A patch of exposed nonpolar side chains bordered by acidic loops poses a double problem: a binder must cover the greasy surface while accommodating the charges around it. Such a site lies on CheW, a bacterial chemotaxis protein, here from Christensenella.

Target sequence: MDEQEMKQENEAENKEKYLTFFINGQCYGIPIALVIEIIGMQDVAEVPEFPPYLKGVINLRGLIIPLIDVNLRVGYEEKEYTDKTCVIVVNVNDMEIGLIVDEVNEVLDIDKSTINPPPHSTGAQADQYINGIAVQENKLILLMSCEKVIGDQDFE

Starting nanobody: QVQLVESGGGLVQPGGSLRLSCAASGITYGIPTTGWYRQAPGKQRELVARSLLGIFTRYADSVKGRFTISRDNDKSTVYLQMNSLKPEDTAVYYCNIEELPSPSGELAESWGQGTQVTVSS

Here is the predicted structure of the unmutated complex.
């Protein structure tokens, strides 16, 4: 293996693939390794007496999946769903959960060394749900923590 | 046809513990939501604990930290562990489940007959 091939392998190993998507006009990303599949918006069976961002459940080929409206979860107002609205089905700690997002964008390779810590001074509620910031070609990408979006599983 | 049978109620002194069980039969597609409610004499039925797929839970403020909802999917059984019991916890406790009987349907709700819990000083 020559030096050029080793450098290319090392650069690829320092990068991680992210699925990017939009929430209220802002670009977010999650590691694609967490993503099981992406589907269009489904009819939701509502579940009473849970927070509004838990929109309910769907039956996906015999598997019952809870859905989180990410706009509501991170503190934005509820949006009307469109033909671009998607459900990103993720597996986090052996939990399969659907994330309702405004639109899926693209898969990007993000260099782990270029990820900056999230800002703490904006005061925006959405900042609580990110674990990093990447800038790629002058575009800001907020790296969302699926664990924080799911949050405390015991509600007060 | 879904049937729910609660057990584990009884008389206990303040500070004591009880574990309620709710055995479900006739389940076809699994149980996305499970819950416990209670009704004291002269009061309306109120939520005690509710679980969505065993992933998300909600407790009434009056029981948080003392009660724990759990489930055993293999036995189709829902539990309520009640610790540090108080006289105000005295009520009939009802098991509730909701089943999703079809991909496009609404949840179908089922209730147990109730089990009495009495906490006497």
């Amino acid at each position: 293996m020559d030096e050029q091939e080793m450098k290319q392998e090392n650069e690829a190993e320092n990068k991680e693939k992210y699925l990017t998507f939009f929430i209220n006009g802002q670009c977010y990303g999650i590691p694609i390794a967490l993503v099981i599949e992406i589907i269009g918006m489904q009819d939701v069976a509502e579940v009473p007496e849970f927070p509004p961002y838990l929109k309910g459940v769907i039956n996906l080929r015999g598997l019952i999946i809870p859905l989180i409206d990410v706009n509501l979860r991170v503190g934005y107002e509820e949006k009307e769903y469109t033909d671009k609205t998607c459900v990103i089905v993720v597996n986090v700690n052996d939990m399969e959960i659907g994330l309702i997002v405004d639109e899926v964008n693209e898969v990007l390779d993000i260099d782990k060394s270029t990820i900056n810590p999230p800002p703490h001074s904006t005061g925006a509620q959405a900042d609580q749900y990110i674990n990093g910031i990447a800038v790629q070609e002058n575009k800001l990408i907020l790296l969302m923590s699926c664990e924080k979006v799911i949050g405390d599983q015991d509600f007060e | 046809q879904v049937q729910l049978v609660e057990s584990g109620g009884g008389l206990v002194q303040p500070g004591g513990s009880l574990r309620l069980s709710c055995a479900a039969s006739g389940i076809t597609y699994g149980i996305p939501t499970t819950g416990w409610y209670r009704q004291a004499p002269g009061k309306q039925r109120e939520l005690v604990a509710r679980s969505l797929l065993g992933i998300f839970t909600r407790y009434a403020d009056s029981v948080k930290g003392r009660f724990t909802i759990s489930r055993d999917n293999d036995k189709s059984t829902v539990y309520l562990q009640m610790n540090s019991l108080k006289p105000e916890d005295t009520a009939v406790y009802y098991c509730n489940i909701e089943e999703l009987p079809s991909p496009s349907g609404e949840l179908a709700e089922s209730w147990g007959q109730g089990t009495q819990v009495t906490v006497s000083s």

Every structure and every effect on binding described here comes from computation, not measurement. Residues are numbered sequentially along each chain, not by an antibody scheme. Changes are always in the binder, and the residues they touch are the target's. Each variant is built on the running best and compared with it.

## Variant 1

What does Leu53→Pro/Leu100→Val do? Leu53, in CDR2, rests on target Ile64 and Pro66, while Leu100, in CDR3, skims Ala45, Val57, Ile58, Asn59 and Ile64.

Prediction: Computed binding goes down sharply, and no reliable bound arrangement emerges. Proline may distort CDR2, though the two changes cannot be separated.

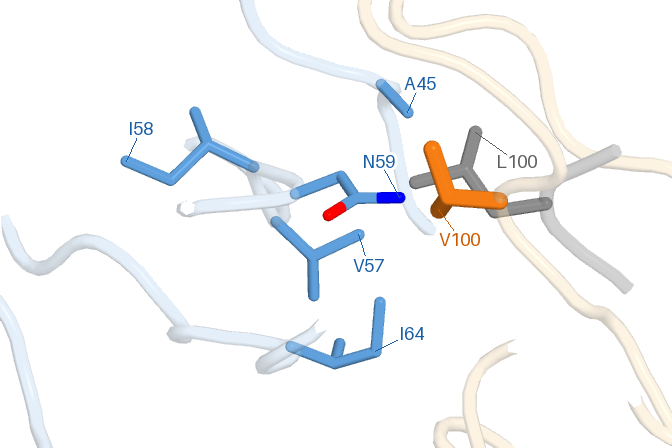
Leu100→Val near target Val57, Asn59 and Ile64, with the old side chain gray, the new one orange and target residues blue. Throughout, dashed lines are the polar contacts of just the one model drawn; the text goes by what most predictions agree on, which may be fewer bonds.

## Variant 2

How does Leu52→Phe/Glu98→Val/Leu100→Gly fare? Leu52, in CDR2, contacts target Val47 and Phe50. In CDR3, Glu98 grazes Pro48 and Leu100 brushes the surface around Ile64.

Prediction: Computed binding is about level, so the running best stays. Phe52 additionally reaches Leu54, Gly56, Val57 and Pro66, but binder Pro32 and Leu53 leave Ile64. Gains and losses may cancel.

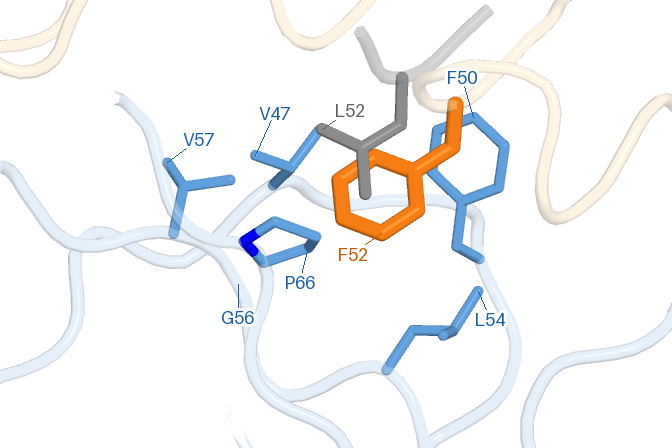
Leu52→Phe among target Val47, Phe50, Leu54, Val57 and Pro66.

## Variant 3

What follows from Leu53→Phe/Leu100→Glu? Both leucines lie by target Ile64, the first firmly and the second loosely.

Prediction: Predicted binding is much weaker, with no dependable placement of the binder. A bulky ring or a charge beside nonpolar surface could be responsible.

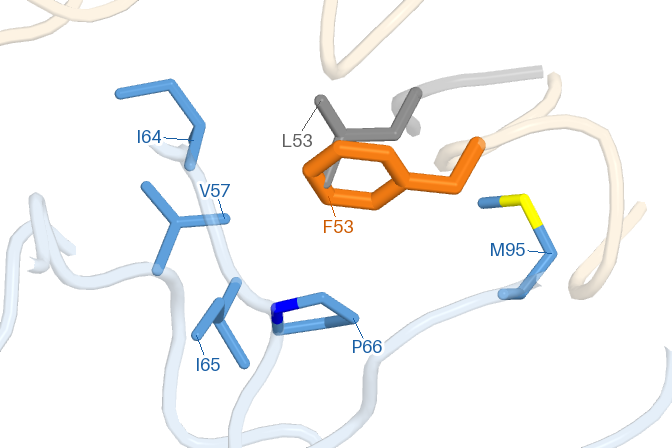
Leu53→Phe near target Val57, Ile64 and Pro66.

## Variant 4

What about Glu98→Gly alone? This CDR3 glutamate makes only glancing contact with target Pro48.

Prediction: The predicted effect is positive, and Gly98 enters the running best. It has no lasting target contact, so contacts do not explain the gain. Removing a negative charge near an acidic target may help, as may a more flexible loop.

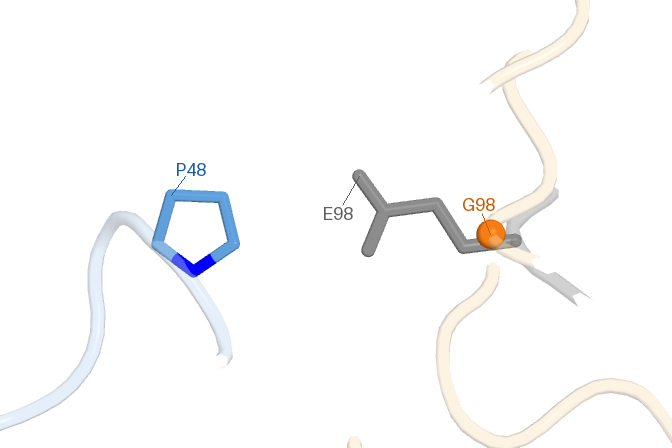
Glu98→Gly beside target Pro48.

## Variant 5

How does the interface respond to Gly30→Ile/Ile55→Phe/Leu107→Asn? Gly30 in CDR1 grazes target Ile64, Ile55 in CDR2 meets Met95, and Leu107 in CDR3 covers Val47.

Prediction: Computed binding drops steeply, and the variant is set aside. Ile30 settles against Ile64 and Phe55 keeps Met95, but Asn107 leaves Val47, and binder Pro32 loses Val57 and Ile64. Lost nonpolar cover is a plausible cause.

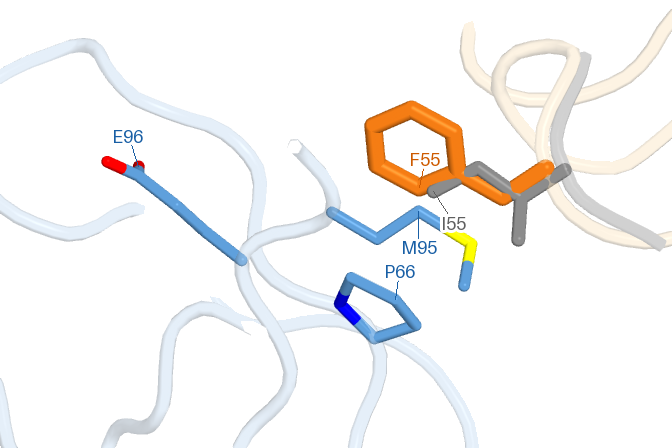
Ile55→Phe near target Pro66, Met95 and Glu96.

## Variant 6

What comes of Leu52→Val/Arg58→His in CDR2? Leu52 touches target Val47, Phe50 and Leu54. Arg58 lies along Glu49 and Phe155 and hydrogen-bonds to the Glu49 backbone.

Prediction: The predicted effect is strongly negative. Val52 keeps the same partners, but His58 touches only Phe50, and binder Arg50 loses its hydrogen bond to the Pro48 backbone. A loosened hold on this target loop may be the cost.

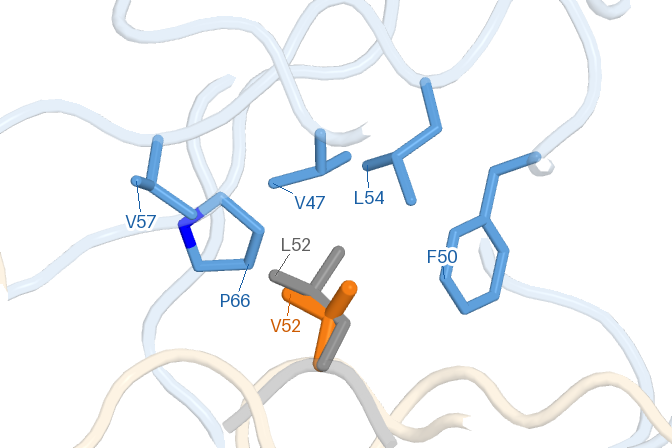
Leu52→Val facing target Val47, Phe50 and Leu54.

## Variant 7

And Gly30→Asp/Arg58→Lys? Gly30 is just within reach of target Ile64, while Arg58 contacts Phe155 and bonds to the Glu49 backbone.

Prediction: Predicted binding is stronger, and both changes are carried forward. Asp30 leans on Ile64, though binder Pro32 lets go of it. Lys58 preserves the arginine's contacts and adds Glu156, an acid that may suit its charge. Neither change can take sole credit.

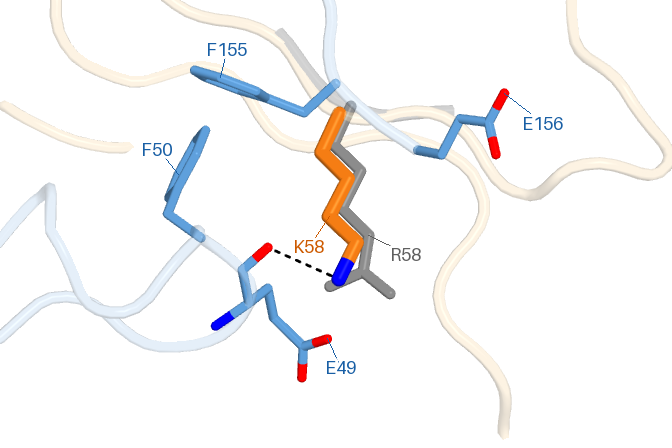
Arg58→Lys among target Glu49, Phe50, Phe155 and Glu156.

## Variant 8

What is the effect of Leu53→Ile/Glu109→Ser? Leu53 sits against target Ile64 and Pro66, and Glu109 in CDR3 skirts Pro48.

Prediction: Computed binding falls a long way. Ile53 keeps both partners and Ser109 has no persistent contact. Binder Asp30 and Pro32 slip off Ile64 and Val57, and binder Tyr59 loses a backbone hydrogen bond with Phe155. Branching nearer the backbone at 53 might shift the fit.

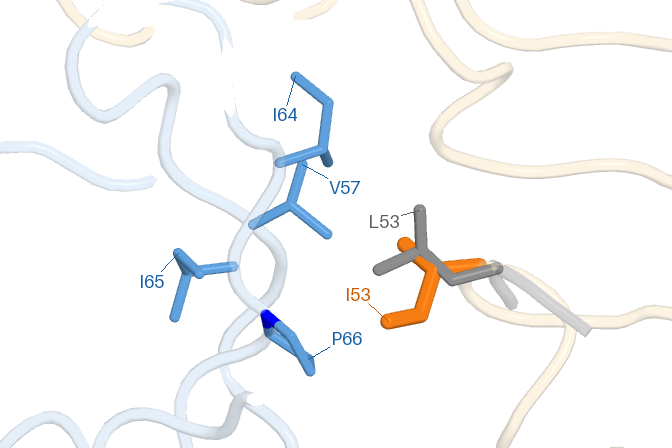
Leu53→Ile beside target Ile64 and Pro66.

## Variant 9

Where does Thr33→Ala/Lys58→Thr lead? Thr33, in CDR1, contacts target Val47. Lys58 spans Glu49, Phe155 and Glu156 and bonds to the Glu49 backbone.

Prediction: Computed binding goes up, making this the running best. Ala33 only brushes Val47. Thr58 gives up the hydrogen bond but nestles against Glu49, Phe50 and Phe155, and binder Leu53 gains Ile65. Smaller side chains may let the surfaces settle together, and a positive charge at 58 appears dispensable.

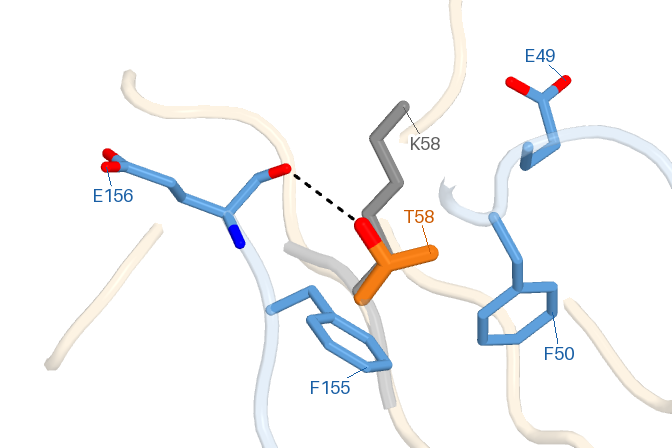
Lys58→Thr near target Glu49, Phe50 and Phe155.

## Variant 10

What does Asp30→Met/Pro32→Phe do in CDR1? Both original residues touch target Ile64, and Pro32 also meets Val57.

Prediction: Predicted binding is far weaker. The replacements keep those partners and Phe32 adds Val47, but binder Leu107 loses Val47, Leu53 loses Ile65 and Phe56 loses Gln153. The added bulk may displace neighbors.

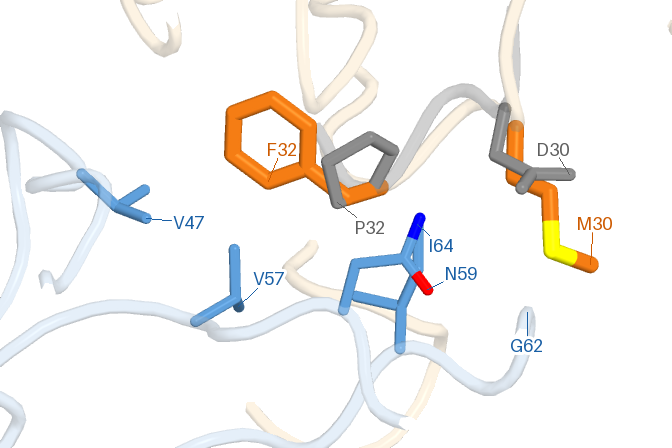
Asp30→Met/Pro32→Phe near target Val47, Val57 and Ile64.

## Variant 11

How does Pro103→Leu/Glu109→Pro play out in CDR3? Pro103 lightly touches target Asp43 and Asn59, and Glu109 grazes Pro48.

Prediction: The predicted effect is heavily negative. Neither new residue holds a target contact, and binder Asp30, Pro32 and Arg50 lose Ile64, Val57 and Glu49, respectively. Relocating a proline may reshape the loop and disturb the wider fit.

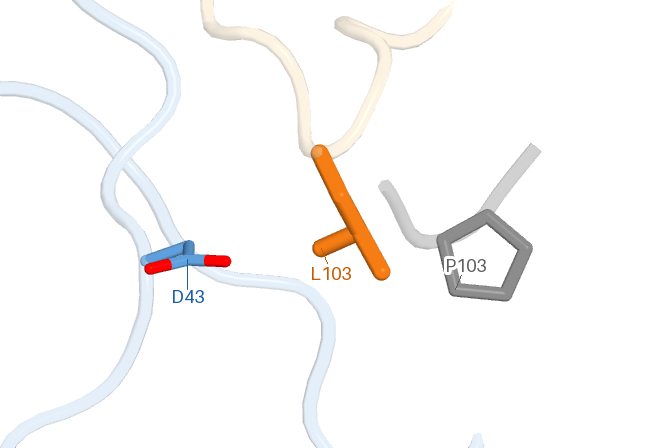
Pro103→Leu near target Asp43, with the old binder overlaid on the new pose.

## Variant 12

What results from Pro32→Val/Thr57→Leu/Gly105→Ser? Pro32 contacts target Val57 and Ile64, Thr57 in CDR2 forms backbone hydrogen bonds with Gln153 and Phe155, and Gly105 in CDR3 skims Ala45.

Prediction: Computed binding rises, and all three changes join the running best. Val32 retains Val57, Leu57 lies against Asp154 without those hydrogen bonds, and Ser105 meets Asp43. Several other contacts disappear, so the contacts offer no clear explanation.

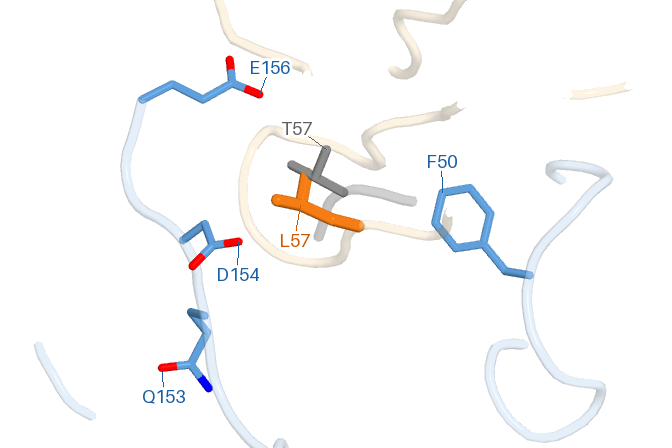
Thr57→Leu near target Gln153, Asp154 and Glu156.

## Variant 13

What happens with Arg50→Ile/Ile55→Ser in CDR2? Arg50 hydrogen-bonds to the target's Pro48 backbone and lies along Glu49 and Phe50, while Ile55 touches Met95.

Prediction: Predicted binding weakens greatly. The side-chain partners remain, but Ile50 cannot make the hydrogen bond, and binder Tyr37 and Thr58 lose Glu49. Arginine probably anchors this acidic loop, although serine's poorer cover of Met95 may contribute.

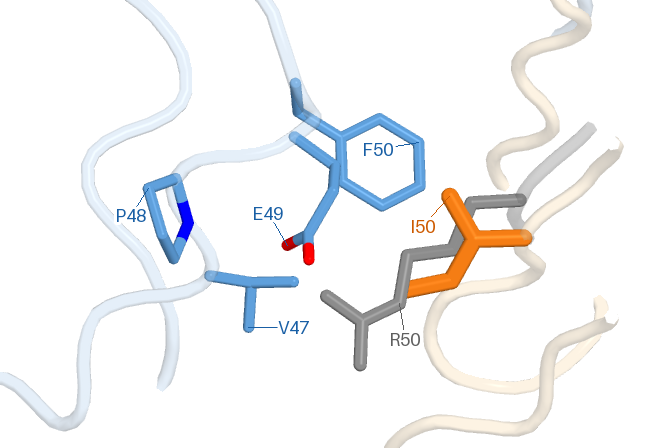
Arg50→Ile beside target Pro48, Glu49 and Phe50.

## Variant 14

What about Ile55→Met/Ser105→Asp? Ile55 rests on target Met95, and Ser105 on Asp43.

Prediction: The predicted effect is roughly neutral, leaving the running best in place. Met55 reaches Pro66 as well as Met95, while Asp105 puts a negative charge beside Asp43. Repulsion may offset the extra nonpolar contact.

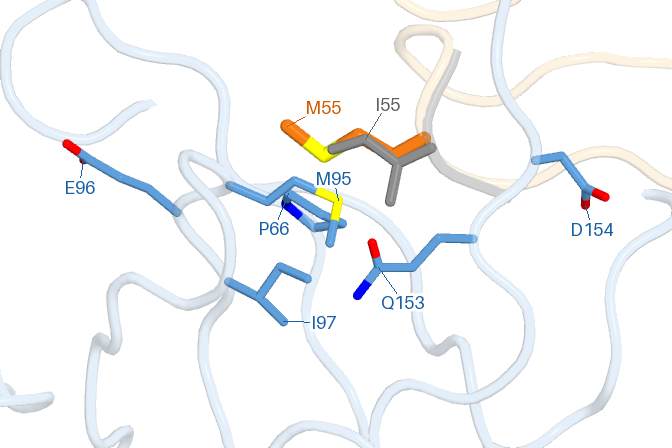
Ile55→Met near target Pro66, Met95 and Ile97.

## Variant 15

What does Leu53→Phe do by itself? The leucine still sits on target Ile64 and Pro66.

Prediction: Computed binding goes down markedly. Phe53 keeps both partners and reaches Val57, which binder Val32 loses. With the change isolated, the likely reading is that a ring crowds a space that fits leucine.

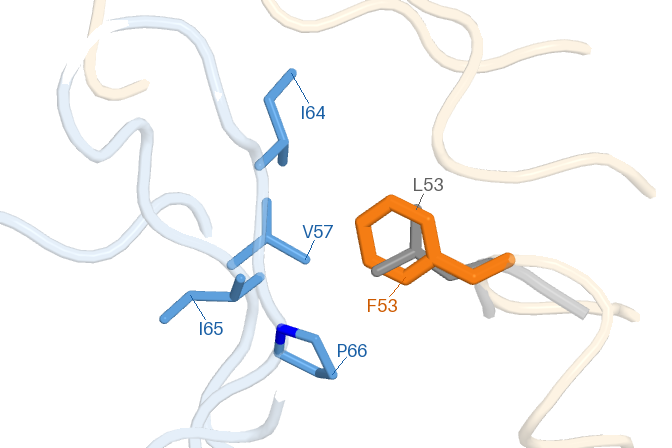
Leu53→Phe against target Val57, Ile64 and Pro66.

## Variant 16

How does Ser102→Ile/Leu107→Thr fare in CDR3? Ser102 grazes target Asn59, and Leu107 covers Val47.

Prediction: Predicted binding is much weaker. Ile102 contacts Val47 and Pro48 while Thr107 disengages, and binder Asp30, Val32 and Tyr37 lose Ile64, Val57 and Glu49, respectively. CDR3 may rearrange at the expense of other contacts.

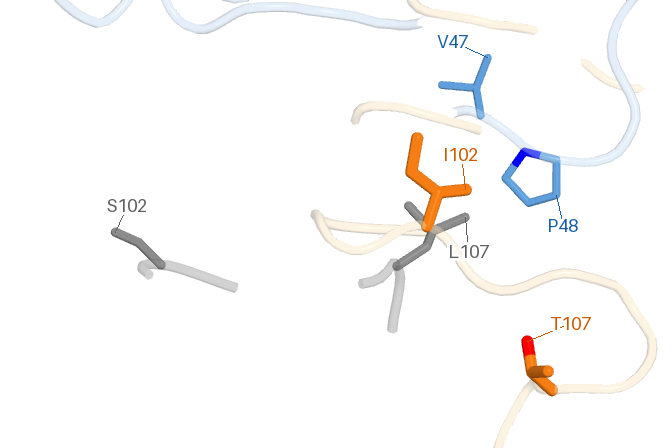
Ser102→Ile/Leu107→Thr near target Val47 and Pro48, with the old binder overlaid on the new pose.

## What the predictions favor

The overall best is variant 12, with a confidently modelled interface and far stronger predicted binding than the start. It carries Gly30→Asp/Pro32→Val/Thr33→Ala/Thr57→Leu/Arg58→Thr/Glu98→Gly/Gly105→Ser.

Final sequence: QVQLVESGGGLVQPGGSLRLSCAASGITYDIVATGWYRQAPGKQRELVARSLLGIFLTYADSVKGRFTISRDNDKSTVYLQMNSLKPEDTAVYYCNIGELPSPSSELAESWGQGTQVTVSS

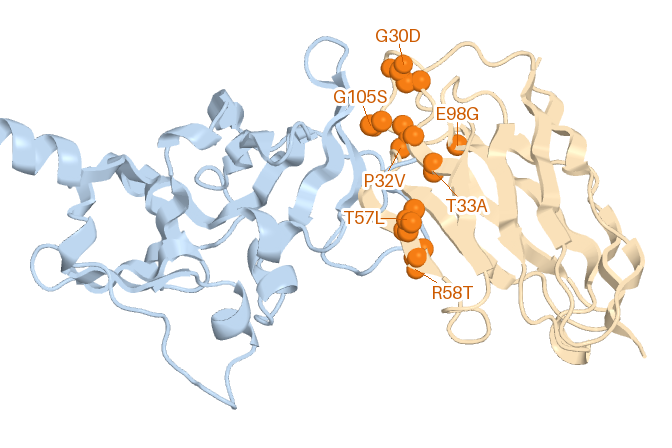
The whole final complex, with the target pale blue, the binder pale orange and side chains that differ from the start as orange spheres.

The predictions favor a well-fitted nonpolar core from CDR2. Binder Leu52 covers target Val47 and Phe50, Leu53 covers Ile64 and Pro66, and Ile55 meets Met95. Binder Phe56, never varied, sits among Phe50, Leu54, Pro66, Ile68, Ile97 and Ile150. Leucine looks best at 53, whereas phenylalanine at 52 and methionine at 55 appear tolerated alongside other changes.

At the acidic rim, the models favor binder Arg50 bonding to the target's Pro48 backbone, with Tyr37 and a compact Thr58 against Glu49. Around the core, they favor modest side chains at binder positions 30, 32 and 33, glycine over glutamate at 98, and leucine at 107 over target Val47.

The things to avoid are a ring at 53 and, less certainly because the changes came in groups, bulky nonpolar residues at 30 and 32, small polar residues at 107, losing Arg50 or Glu109, relocating CDR3 prolines, and an acid facing target Asp43. Extra contacts at one position often come with losses elsewhere, so the fit of the whole interface matters most.